Researcher: The target is a DUF1450 domain-containing protein from Butyricicoccus, possibly just one domain of it: MHKVAVKFCGGCNPGYDRGAAYQKIREAVADRAQISLPAEGESYDALLIIRGCTGCPYLYEEIDANERILCVKQDDIPEVIEKIRNL

The starting binder is a nanobody, numbered sequentially rather than by an antibody scheme: EVQLVESGGGLVQPGGSLRLSCTASGMIRYIDEMGWYRQAPGNQRELAATIDYDGRTRYADSVKGRFTISRDKNTVYLQMNSLKPEDTAVYYCHLFALVRDGDFEEYWGQGTQVTVSS

In silico complex, binder last:
């Protein structure tokens, strides 16, 4: 069971619901990964960054994760799921 | 169930100041981000300022140095100084949060009019 932290960044996008994206990703990887809010002092296999309609420059470097996975649009969701499933 | 109560809008002269506030209430487990977006007639809603759980802020370039966002628990504030006619818009409070028994949700205020007119 892989550990994945999630952070949200940016504002709304009328064609891209960050909450719905998170739900789809979480459900699609639930057999392989646990996605949670970052906790102080924890290490993660990946950090999932879900960006909204405005670009966000932050990569949340204070969070200890082996890699960072960006989801910036609806079309990214299948690739994000594949990356998490193959951690 | 989640409500956003906005206040502080109004009419001011160029160079004036306003302070917006917005309080989130309801069964909220975790506030990920609060902020202010604005929409002038005929335009898309655009970011003005946001502040996240960790205190990180972002500002539109057009307001940088003039607007300051801050947060105290469930209330977000936008101090708007050196206001210009170009700042005239409806300002919407925005909340992105984990609610009770739910997933992450976005919430919007009703909007408050800010008018900067000489």
């Amino acid at each position: 069971m892989h550990k994945v932290a999630v952070k949200f960044c940016g504002g709304c996008n009328p064609g891209y619901d960050r909450g719905a994206a998170y739900q789809k990703i979480r459900e699609a990887v639930a057999d392989r990964a646990q996605i949670s809010l970052p906790a102080e002092g924890e290490s993660y296999d990946a950090l999932l960054i879900i960006r909204g309609c405005t670009g966000c420059p932050y990569l949340y470097e204070e969070i200890d994760a082996n890699e960072r996975i960006l989801c910036v649009k609806q079309d990214d969701i299948p690739e994000v799921i594949e990356k998490i499933r193959n951690l | 169930e989640v409500q956003l109560v906005e206040s502080g809008g109004g009419l001011v002269q160029p160079g004036g100041s306003l302070r917006l506030s917005c309080t989130a209430s309801g069964m909220i487990r975790y506030i990920d981000e609060m902020g202010w977006y604005r929409q002038a007639p005929g335009n898309q809603r655009e970011l003005a300022a946001t502040i996240d759980y960790d205190g990180r802020t972002r500002y539109a370039d057009s307001v940088k140095g003039r607007f300051t966002i801050s947060r105290d628990k469930n209330t977000v504030y936008l101090q708007m100084n050196s206001l210009k006619p170009e700042d005239t818009a409806v300002y919407y409070c925005h909340l992105f949060a984990l609610v009770r028994d739910g997933d992450f949700e976005e919430y919007w205020g009703q909007g408050t009019q800010v008018t900067v007119s000489s």

Which part of the target are we looking at?

Modeller: The site includes a strand from Lys7 to Cys9, the loop from Gly10 to Cys12, a helix bearing Arg18, Gly19, Tyr22 and Arg26, and loops carrying Leu37 and the stretch from Thr54 to Glu62. Every structure and outcome here is a computed prediction, not a laboratory measurement.

Researcher: The starting binder has no reliable pose, so its CDR3 residue Asp103 has no contacts to assign. Would p.Asp103Glu disrupt binding?

Modeller: No, it is predicted to enhance binding, and this variant becomes the working design. A pose emerges, with Glu103 just grazing the target's Gln23. So light a contact hardly explains the gain.

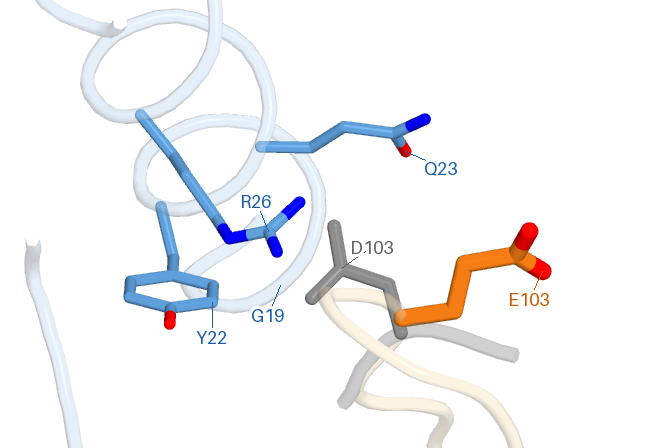
Close-up of p.Asp103Glu near Tyr22, Gln23 and Arg26, with the old side chain gray, the new one orange and target residues blue. Dashes in these pictures mark polar contacts in a single prediction; only those that persist from model to model count as bonds in the text.

Researcher: The binder's Phe96, in CDR3, rests against the target's Phe8, Arg18 and Gly19. Does p.Phe96Tyr make a better binder?

Modeller: No, a far poorer one in the prediction, with no dependable pose. The added hydroxyl may be hard to accommodate there. Phe96 stays.

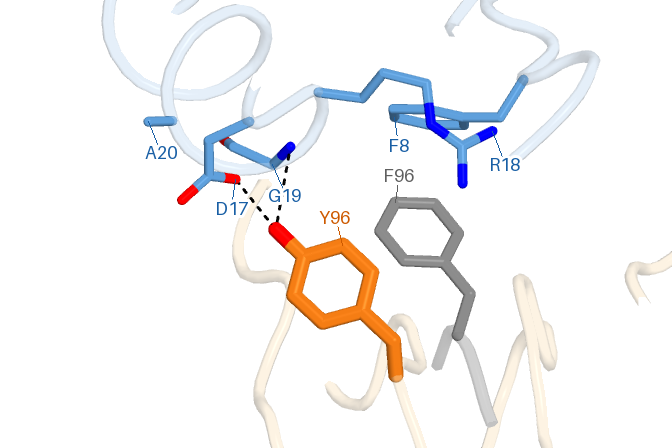
Position 96 and p.Phe96Tyr, with the target's Phe8, Arg18 and Gly19.

Researcher: Glu106 in CDR3 sits near the target's Asp17, a like charge. Does binding go down with p.Glu106Asp?

Modeller: No, predicted binding rises sharply, and the working design takes Asp106. It is still close to Asp17. A shorter side chain may position the carboxylate more comfortably, but the contacts do not establish why.

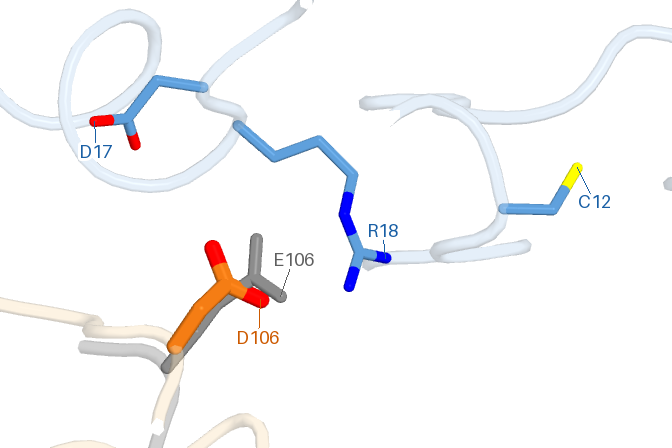
The p.Glu106Asp substitution beside the target's Cys12, Asp17 and Arg18.

Researcher: Asp32 in CDR1 leans on the target's Phe8. Is the effect of p.Asp32Glu on affinity positive, negative or null?

Modeller: Null, as modelled, so Asp32 remains. Glutamate keeps that contact and reaches far enough to form a salt bridge with Lys7 and a hydrogen bond to the Phe8 backbone. Extra contacts do not guarantee a gain.

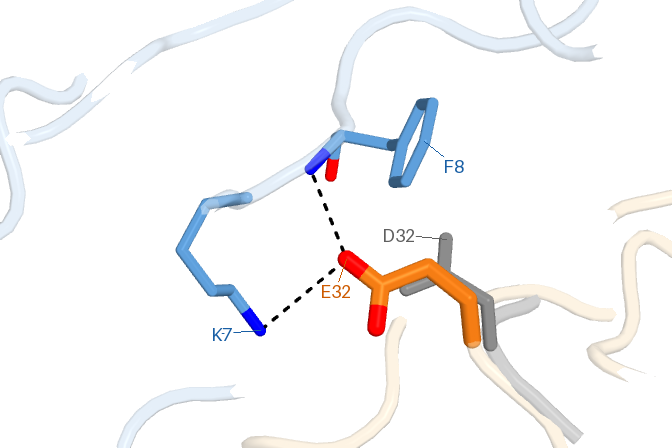
The p.Asp32Glu substitution with the target's Lys7 and Phe8.

Researcher: Back to Phe96, against the target's Phe8, Arg18 and Gly19. Would p.Phe96Gly disrupt binding?

Modeller: Yes, predicted binding is badly disrupted and the pose becomes uncertain. In this sequence, the ring may help seat CDR3. We keep it.

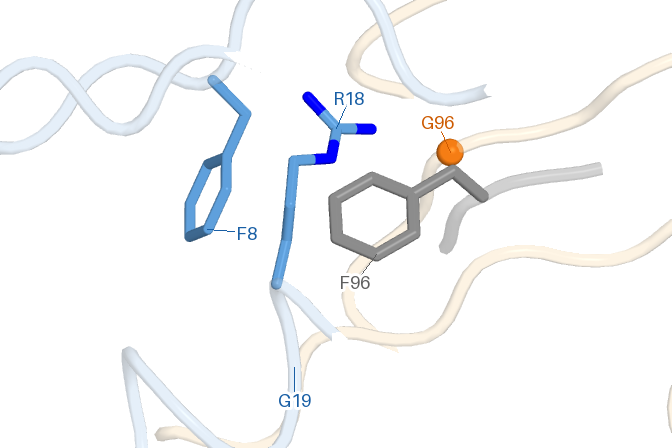
Position 96 and p.Phe96Gly, alongside the target's Phe8, Arg18 and Gly19.

Researcher: Tyr30 in CDR1 lies against the target's Leu37. Is the p.Tyr30His variant a better binder?

Modeller: No, they are predicted to be on par, and Tyr30 stays. Histidine also meets Leu37, suggesting that either flat ring can cover this leucine.

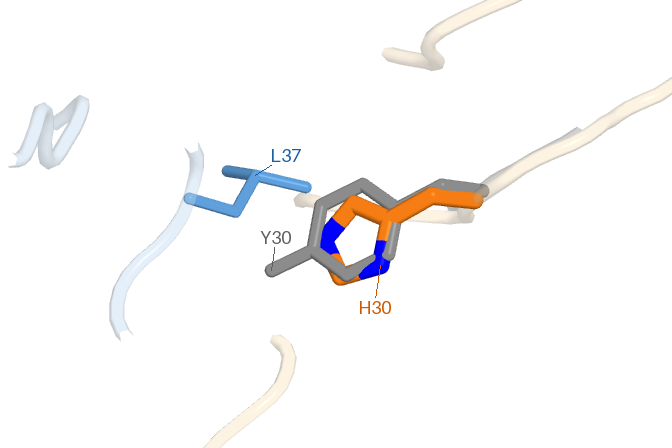
The p.Tyr30His substitution next to the target's Leu37.

Researcher: Now pair p.Tyr30His with p.Thr57Val. Tyr30 contacts the target's Leu37, and Thr57 in CDR2 brushes its Tyr58. Does binding drop?

Modeller: No, it stays level in the model, and neither is adopted. His30 keeps the leucine contact, while valine, similar in shape to threonine, still only skims Tyr58.

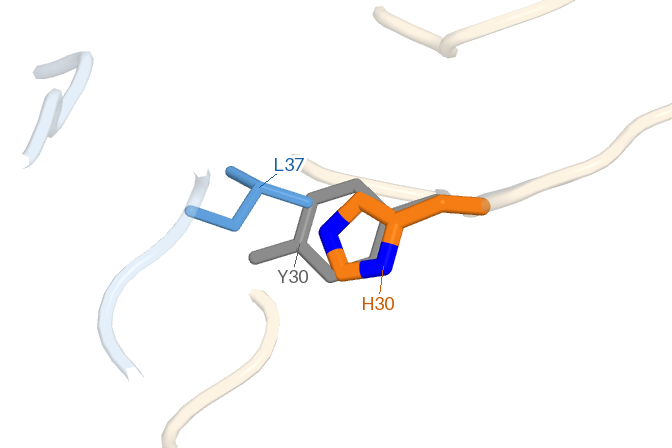
The p.Tyr30His substitution of this pair, with the target's Leu37.

Researcher: In CDR2, Arg56 contacts the target's Tyr58 and Tyr60 and forms a salt bridge with Glu62, while Arg58 grazes Gly55 and Cys56. In CDR3, Phe104 meets Phe8 and Tyr22. What is the effect of p.Arg56Ala, p.Arg58Asn and p.Phe104Ile together?

Modeller: Strongly negative for predicted affinity, so all are discarded. No trustworthy pose remains. Two positive charges and an aromatic ring disappear at once, and the blame cannot be divided.

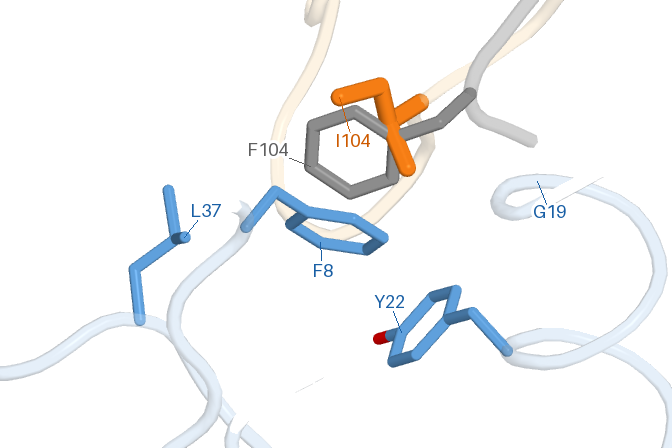
Position 104 and p.Phe104Ile, with the target's Phe8, Gly19, Tyr22 and Leu37.

Researcher: Asp32 touches the target's Phe8, Thr57 skims Tyr58, and Asp101 in CDR3 just reaches Arg26. Would combining p.Asp32Glu, p.Thr57Val and p.Asp101Glu disrupt binding?

Modeller: No, computed binding improves, and all three enter the working design. Glu32 again adds the Lys7 salt bridge and the hydrogen bond to the Phe8 backbone. The Val57 backbone hydrogen-bonds to Tyr58, and Glu101 forms a salt bridge with Arg26. Longer acids plausibly reach these positive charges more easily, but the credit belongs to the combination.

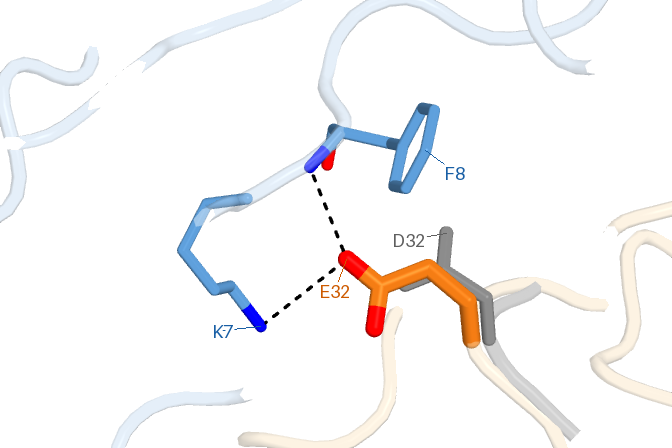
The p.Asp32Glu substitution of this trio, facing the target's Lys7 and Phe8.

Researcher: Tyr30 covers the target's Leu37, Arg58 now lies against Cys56 and Tyr58, and Phe104 against Phe8 and Tyr22. Do p.Tyr30Asp, p.Arg58Pro and p.Phe104Tyr together give a better binder?

Modeller: No, the prediction is much poorer, and we keep none. Asp30 has no stable contact, Pro58 retains only Tyr58, and Tyr104 keeps both aromatic partners. Elsewhere, Asp106 gains a salt bridge with Arg18, but Glu32 loses its hydrogen bond to Phe8. Uncovering Leu37 may contribute, though no substitution is isolated.

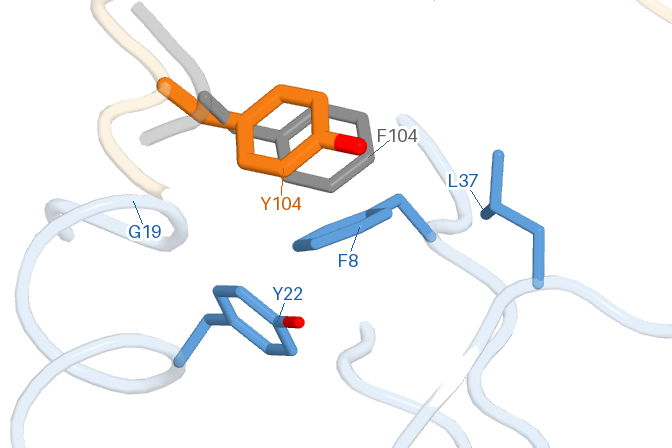
The p.Phe104Tyr substitution among the target's Phe8, Gly19, Tyr22 and Leu37.

Researcher: The binder's Asp106 still neighbours the target's negative Asp17. Does binding fall with p.Asp106Tyr?

Modeller: Yes, steeply, according to the prediction, so Asp106 stays. Tyrosine contacts Cys12 and Asp17 and hydrogen-bonds to Arg18, including its backbone. Those contacts do not explain the loss. Given the earlier result with glutamate, the position may prefer a compact side chain.

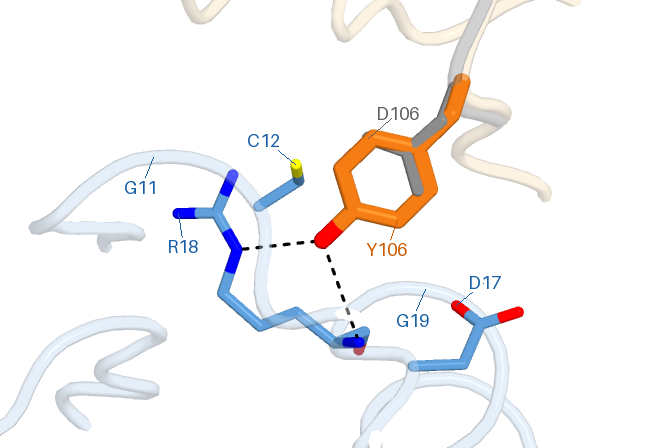
The p.Asp106Tyr substitution near the target's Cys12, Asp17 and Arg18.

Researcher: Tyr30 meets the target's Leu37, Glu32 engages Lys7 and Phe8, and Asp106 is near Asp17. Are p.Tyr30His, p.Glu32Asp and p.Asp106Glu together positive, negative or null?

Modeller: Negative for modelled affinity, and the working design is unchanged. His30 holds Leu37, while Asp32 still touches Phe8 but lacks the salt bridge and hydrogen bond. Glu106 touches Cys12 and remains near Asp17. Both acid swaps reverse substitutions we adopted, so either could matter.

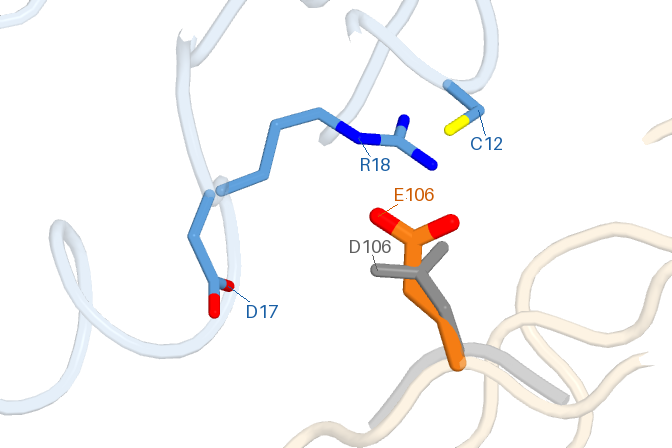
The p.Asp106Glu substitution with the target's Cys12, Asp17 and Arg18.

Researcher: Tyr30 rests on the target's Leu37, and Phe96 on Phe8, Arg18 and Gly19. Would p.Tyr30His with p.Phe96Gly disrupt binding?

Modeller: No, it strengthens predicted binding, and both join the working design. His30 keeps Leu37, and Gly96 makes no lasting contact. The binder's Glu33 gains contact with Cys9 and a hydrogen bond to the Gly10 backbone, and Arg58 reaches Pro57. Phe104 leaves Tyr22, and Asp106 is no longer close to Asp17.

Removing the ring may let the interface settle differently. Glycine alone fared very badly earlier, so its effect appears to depend on His30, the substitutions adopted since, or both.

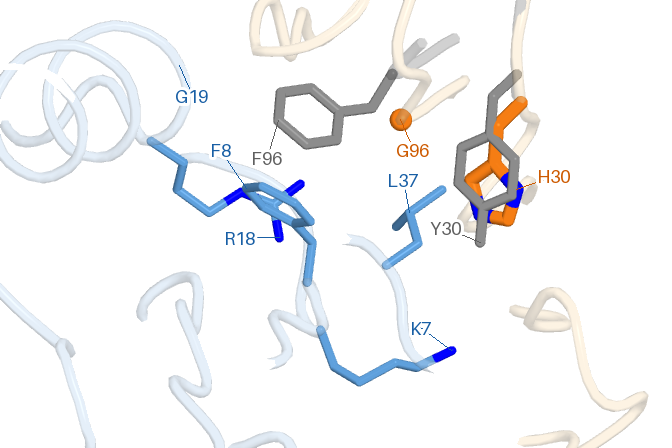
The p.Phe96Gly and p.Tyr30His substitutions with the target's Phe8, Arg18, Gly19 and Leu37.

Researcher: Glu32 lies against the target's Lys7 and Phe8, with its salt bridge and hydrogen bond. Arg58 contacts Pro57 and Tyr58. Is a variant with p.Glu32Met and p.Arg58Thr a better binder?

Modeller: No, it is expected to bind far more weakly and is set aside. Met32 touches Phe8 and Leu37 without either polar bond, and Thr58 only grazes the two residues arginine covered. The binder's Tyr53 picks up Lys7, but Glu33 loses a hydrogen bond to the Gly11 backbone. Either substitution could be responsible.

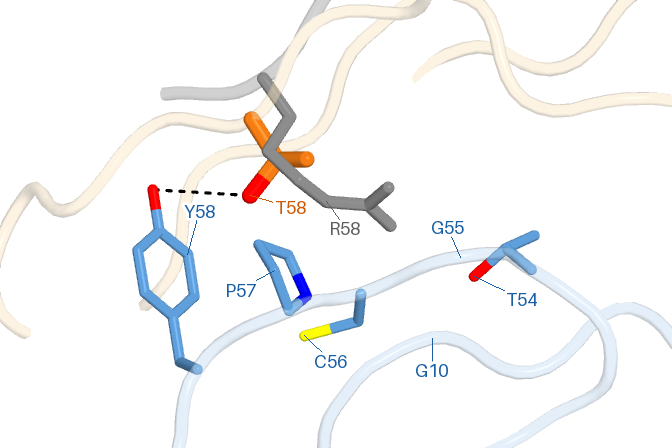
The p.Arg58Thr substitution beside the target's Cys56, Pro57 and Tyr58.

Researcher: Glu32 pairs with the target's Lys7 and bonds to Phe8, and Asp106 now forms a salt bridge with Arg18. Does binding decline with p.Glu32Lys plus p.Asp106Glu?

Modeller: Yes, the model shows a large decline and cannot place the binder reliably. Lysine would bring a positive charge toward Lys7, and position 106 returns to the longer acid. Both are plausible causes, and neither is retained.

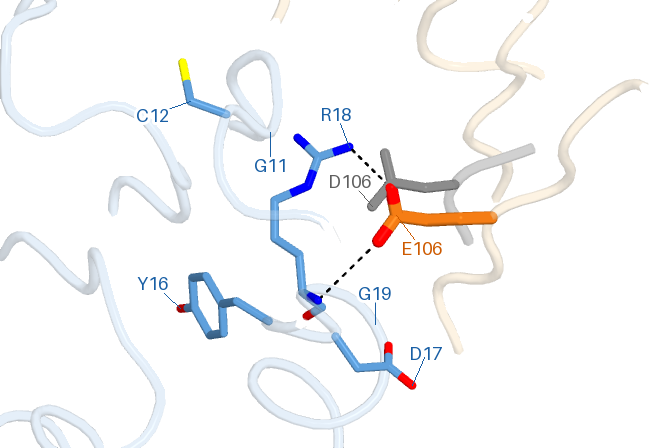
Position 106 and p.Asp106Glu, with the target's Cys12, Asp17 and Arg18.

Researcher: Take p.Glu32Ile alone, replacing the acid that holds the target's Lys7 and Phe8. Positive, negative or null?

Modeller: The predicted effect is heavily negative, so Glu32 stays. Isoleucine contacts Phe8 and Leu37, but its side chain can form neither polar bond. Neighbouring Glu33 also loses Cys9 and its hydrogen bond to Gly11. An acid at 32 probably helps hold CDR1 against this strand.

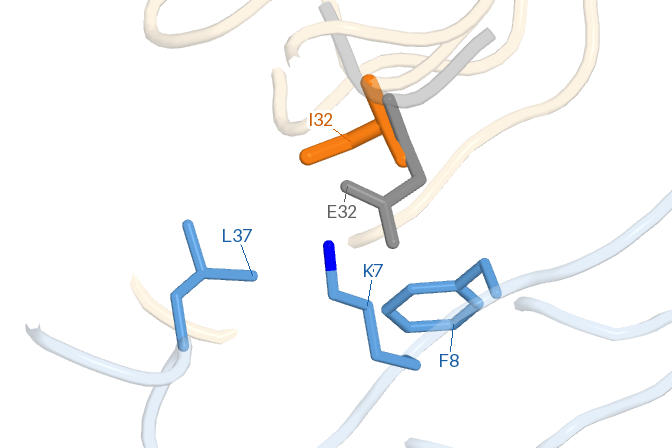
The p.Glu32Ile substitution with the target's Lys7, Phe8 and Leu37.

Researcher: The binder's Arg56 lies along the target's Tyr58 and Tyr60 and pairs with Glu62. Would p.Arg56Met disrupt binding?

Modeller: Yes, severely in the prediction, and we keep arginine. Methionine retains only Tyr58, and the binder's Arg58 loses that tyrosine. Length alone seems insufficient without the flat, positive guanidinium group, which suits both aromatic rings and a carboxylate.

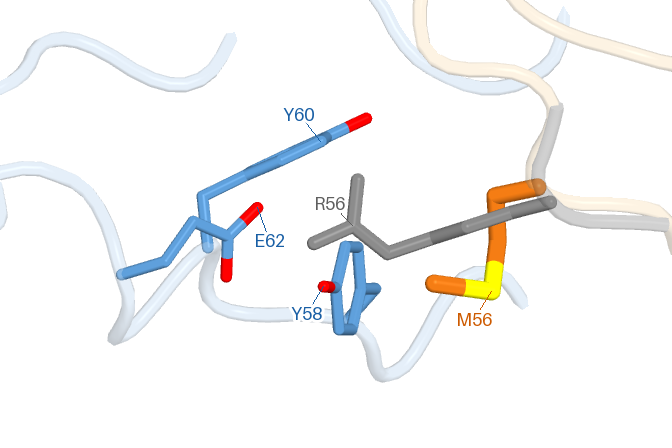
The p.Arg56Met substitution near the target's Tyr58, Tyr60 and Glu62.

Researcher: For that same arginine, with its two target tyrosines and Glu62, does p.Arg56Glu give a better binder?

Modeller: No, a much weaker one as computed, so Arg56 remains. Glutamate also keeps only Tyr58, and Arg58 loses Pro57. Repulsion from Glu62 is conceivable, but neutral methionine suffers too, so losing arginine's interactions is the simpler inference.

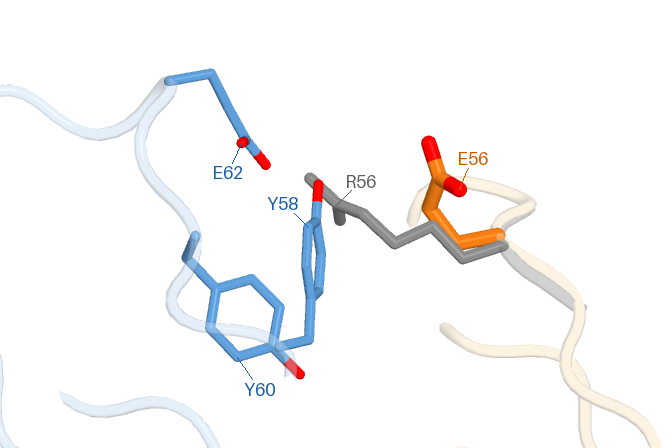
The p.Arg56Glu substitution near the target's Tyr58, Tyr60 and Glu62.

Researcher: His30 sits against the target's Leu37. Does binding go down with p.His30Lys?

Modeller: Yes, predicted binding falls a long way, and His30 stays. Lysine still reaches Leu37, but Glu32 loses its hydrogen bond to Phe8, and Glu33 trades contact with Cys9 for Gly10. A ring may support CDR1 better than a flexible, charged chain.

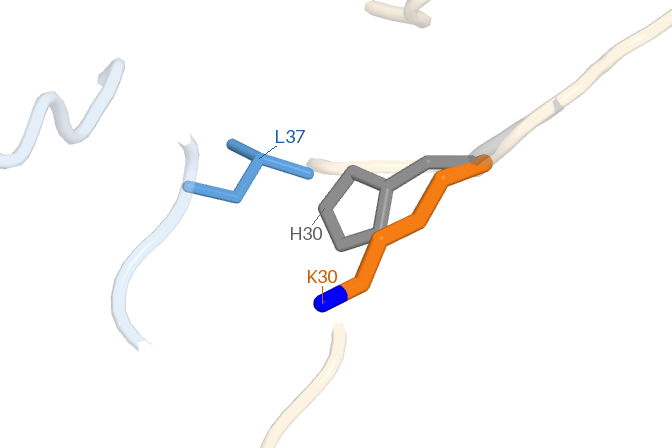
The p.His30Lys substitution next to the target's Leu37.

Researcher: Which design comes out best overall?

Modeller: The working design, carrying p.Tyr30His, p.Asp32Glu, p.Thr57Val, p.Phe96Gly, p.Asp101Glu, p.Asp103Glu and p.Glu106Asp. Its modelled interface is confident, and it is predicted to bind far better than the start. Its sequence is: EVQLVESGGGLVQPGGSLRLSCTASGMIRHIEEMGWYRQAPGNQRELAATIDYDGRVRYADSVKGRFTISRDKNTVYLQMNSLKPEDTAVYYCHLGALVREGEFEDYWGQGTQVTVSS

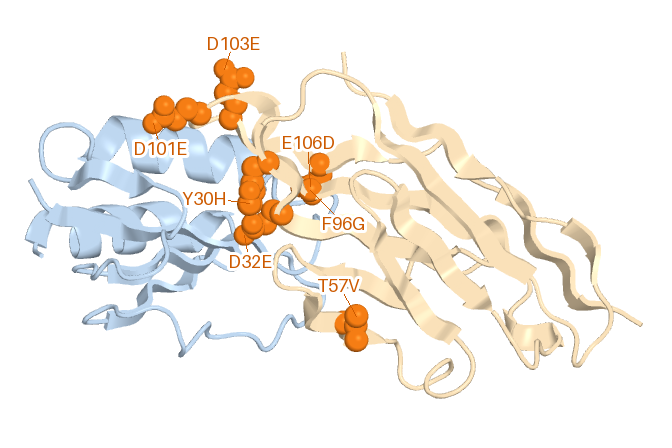
The whole final complex, with the target pale blue, the binder pale orange and side chains that differ from the start as orange spheres.

Researcher: What does this target want from a binder?

Modeller: The predictions favor acids facing its positive residues: the binder's Glu32 and Asp54 at Lys7, and Glu33 and the short Asp106 at Arg18. Glu32 and Glu33 also hydrogen-bond to the target backbone at Phe8, Gly10 and Gly11. In CDR2, they favor arginine at 56 for the target's Tyr58, Tyr60 and Glu62, with Arg58 alongside covering Pro57 and Tyr58.

A ring at 30 suits the target's Leu37, which Leu98 also contacts. Phe104 covers Phe8, Arg18 and Gly19, while the framework's Tyr37 and Trp108 meet Thr54 and Cys12. Glu33, Tyr37, Asp54, Leu98 and Trp108 are never varied, and Arg58 and Phe104 only in combinations, so their importance is less certain.

The predictions argue against hydrophobic replacements at 32, lysine at 30, larger residues at 106 and giving up Arg56. At 96, tyrosine fares badly, and glycine is favored only with the accompanying substitutions, so it should not be copied on its own.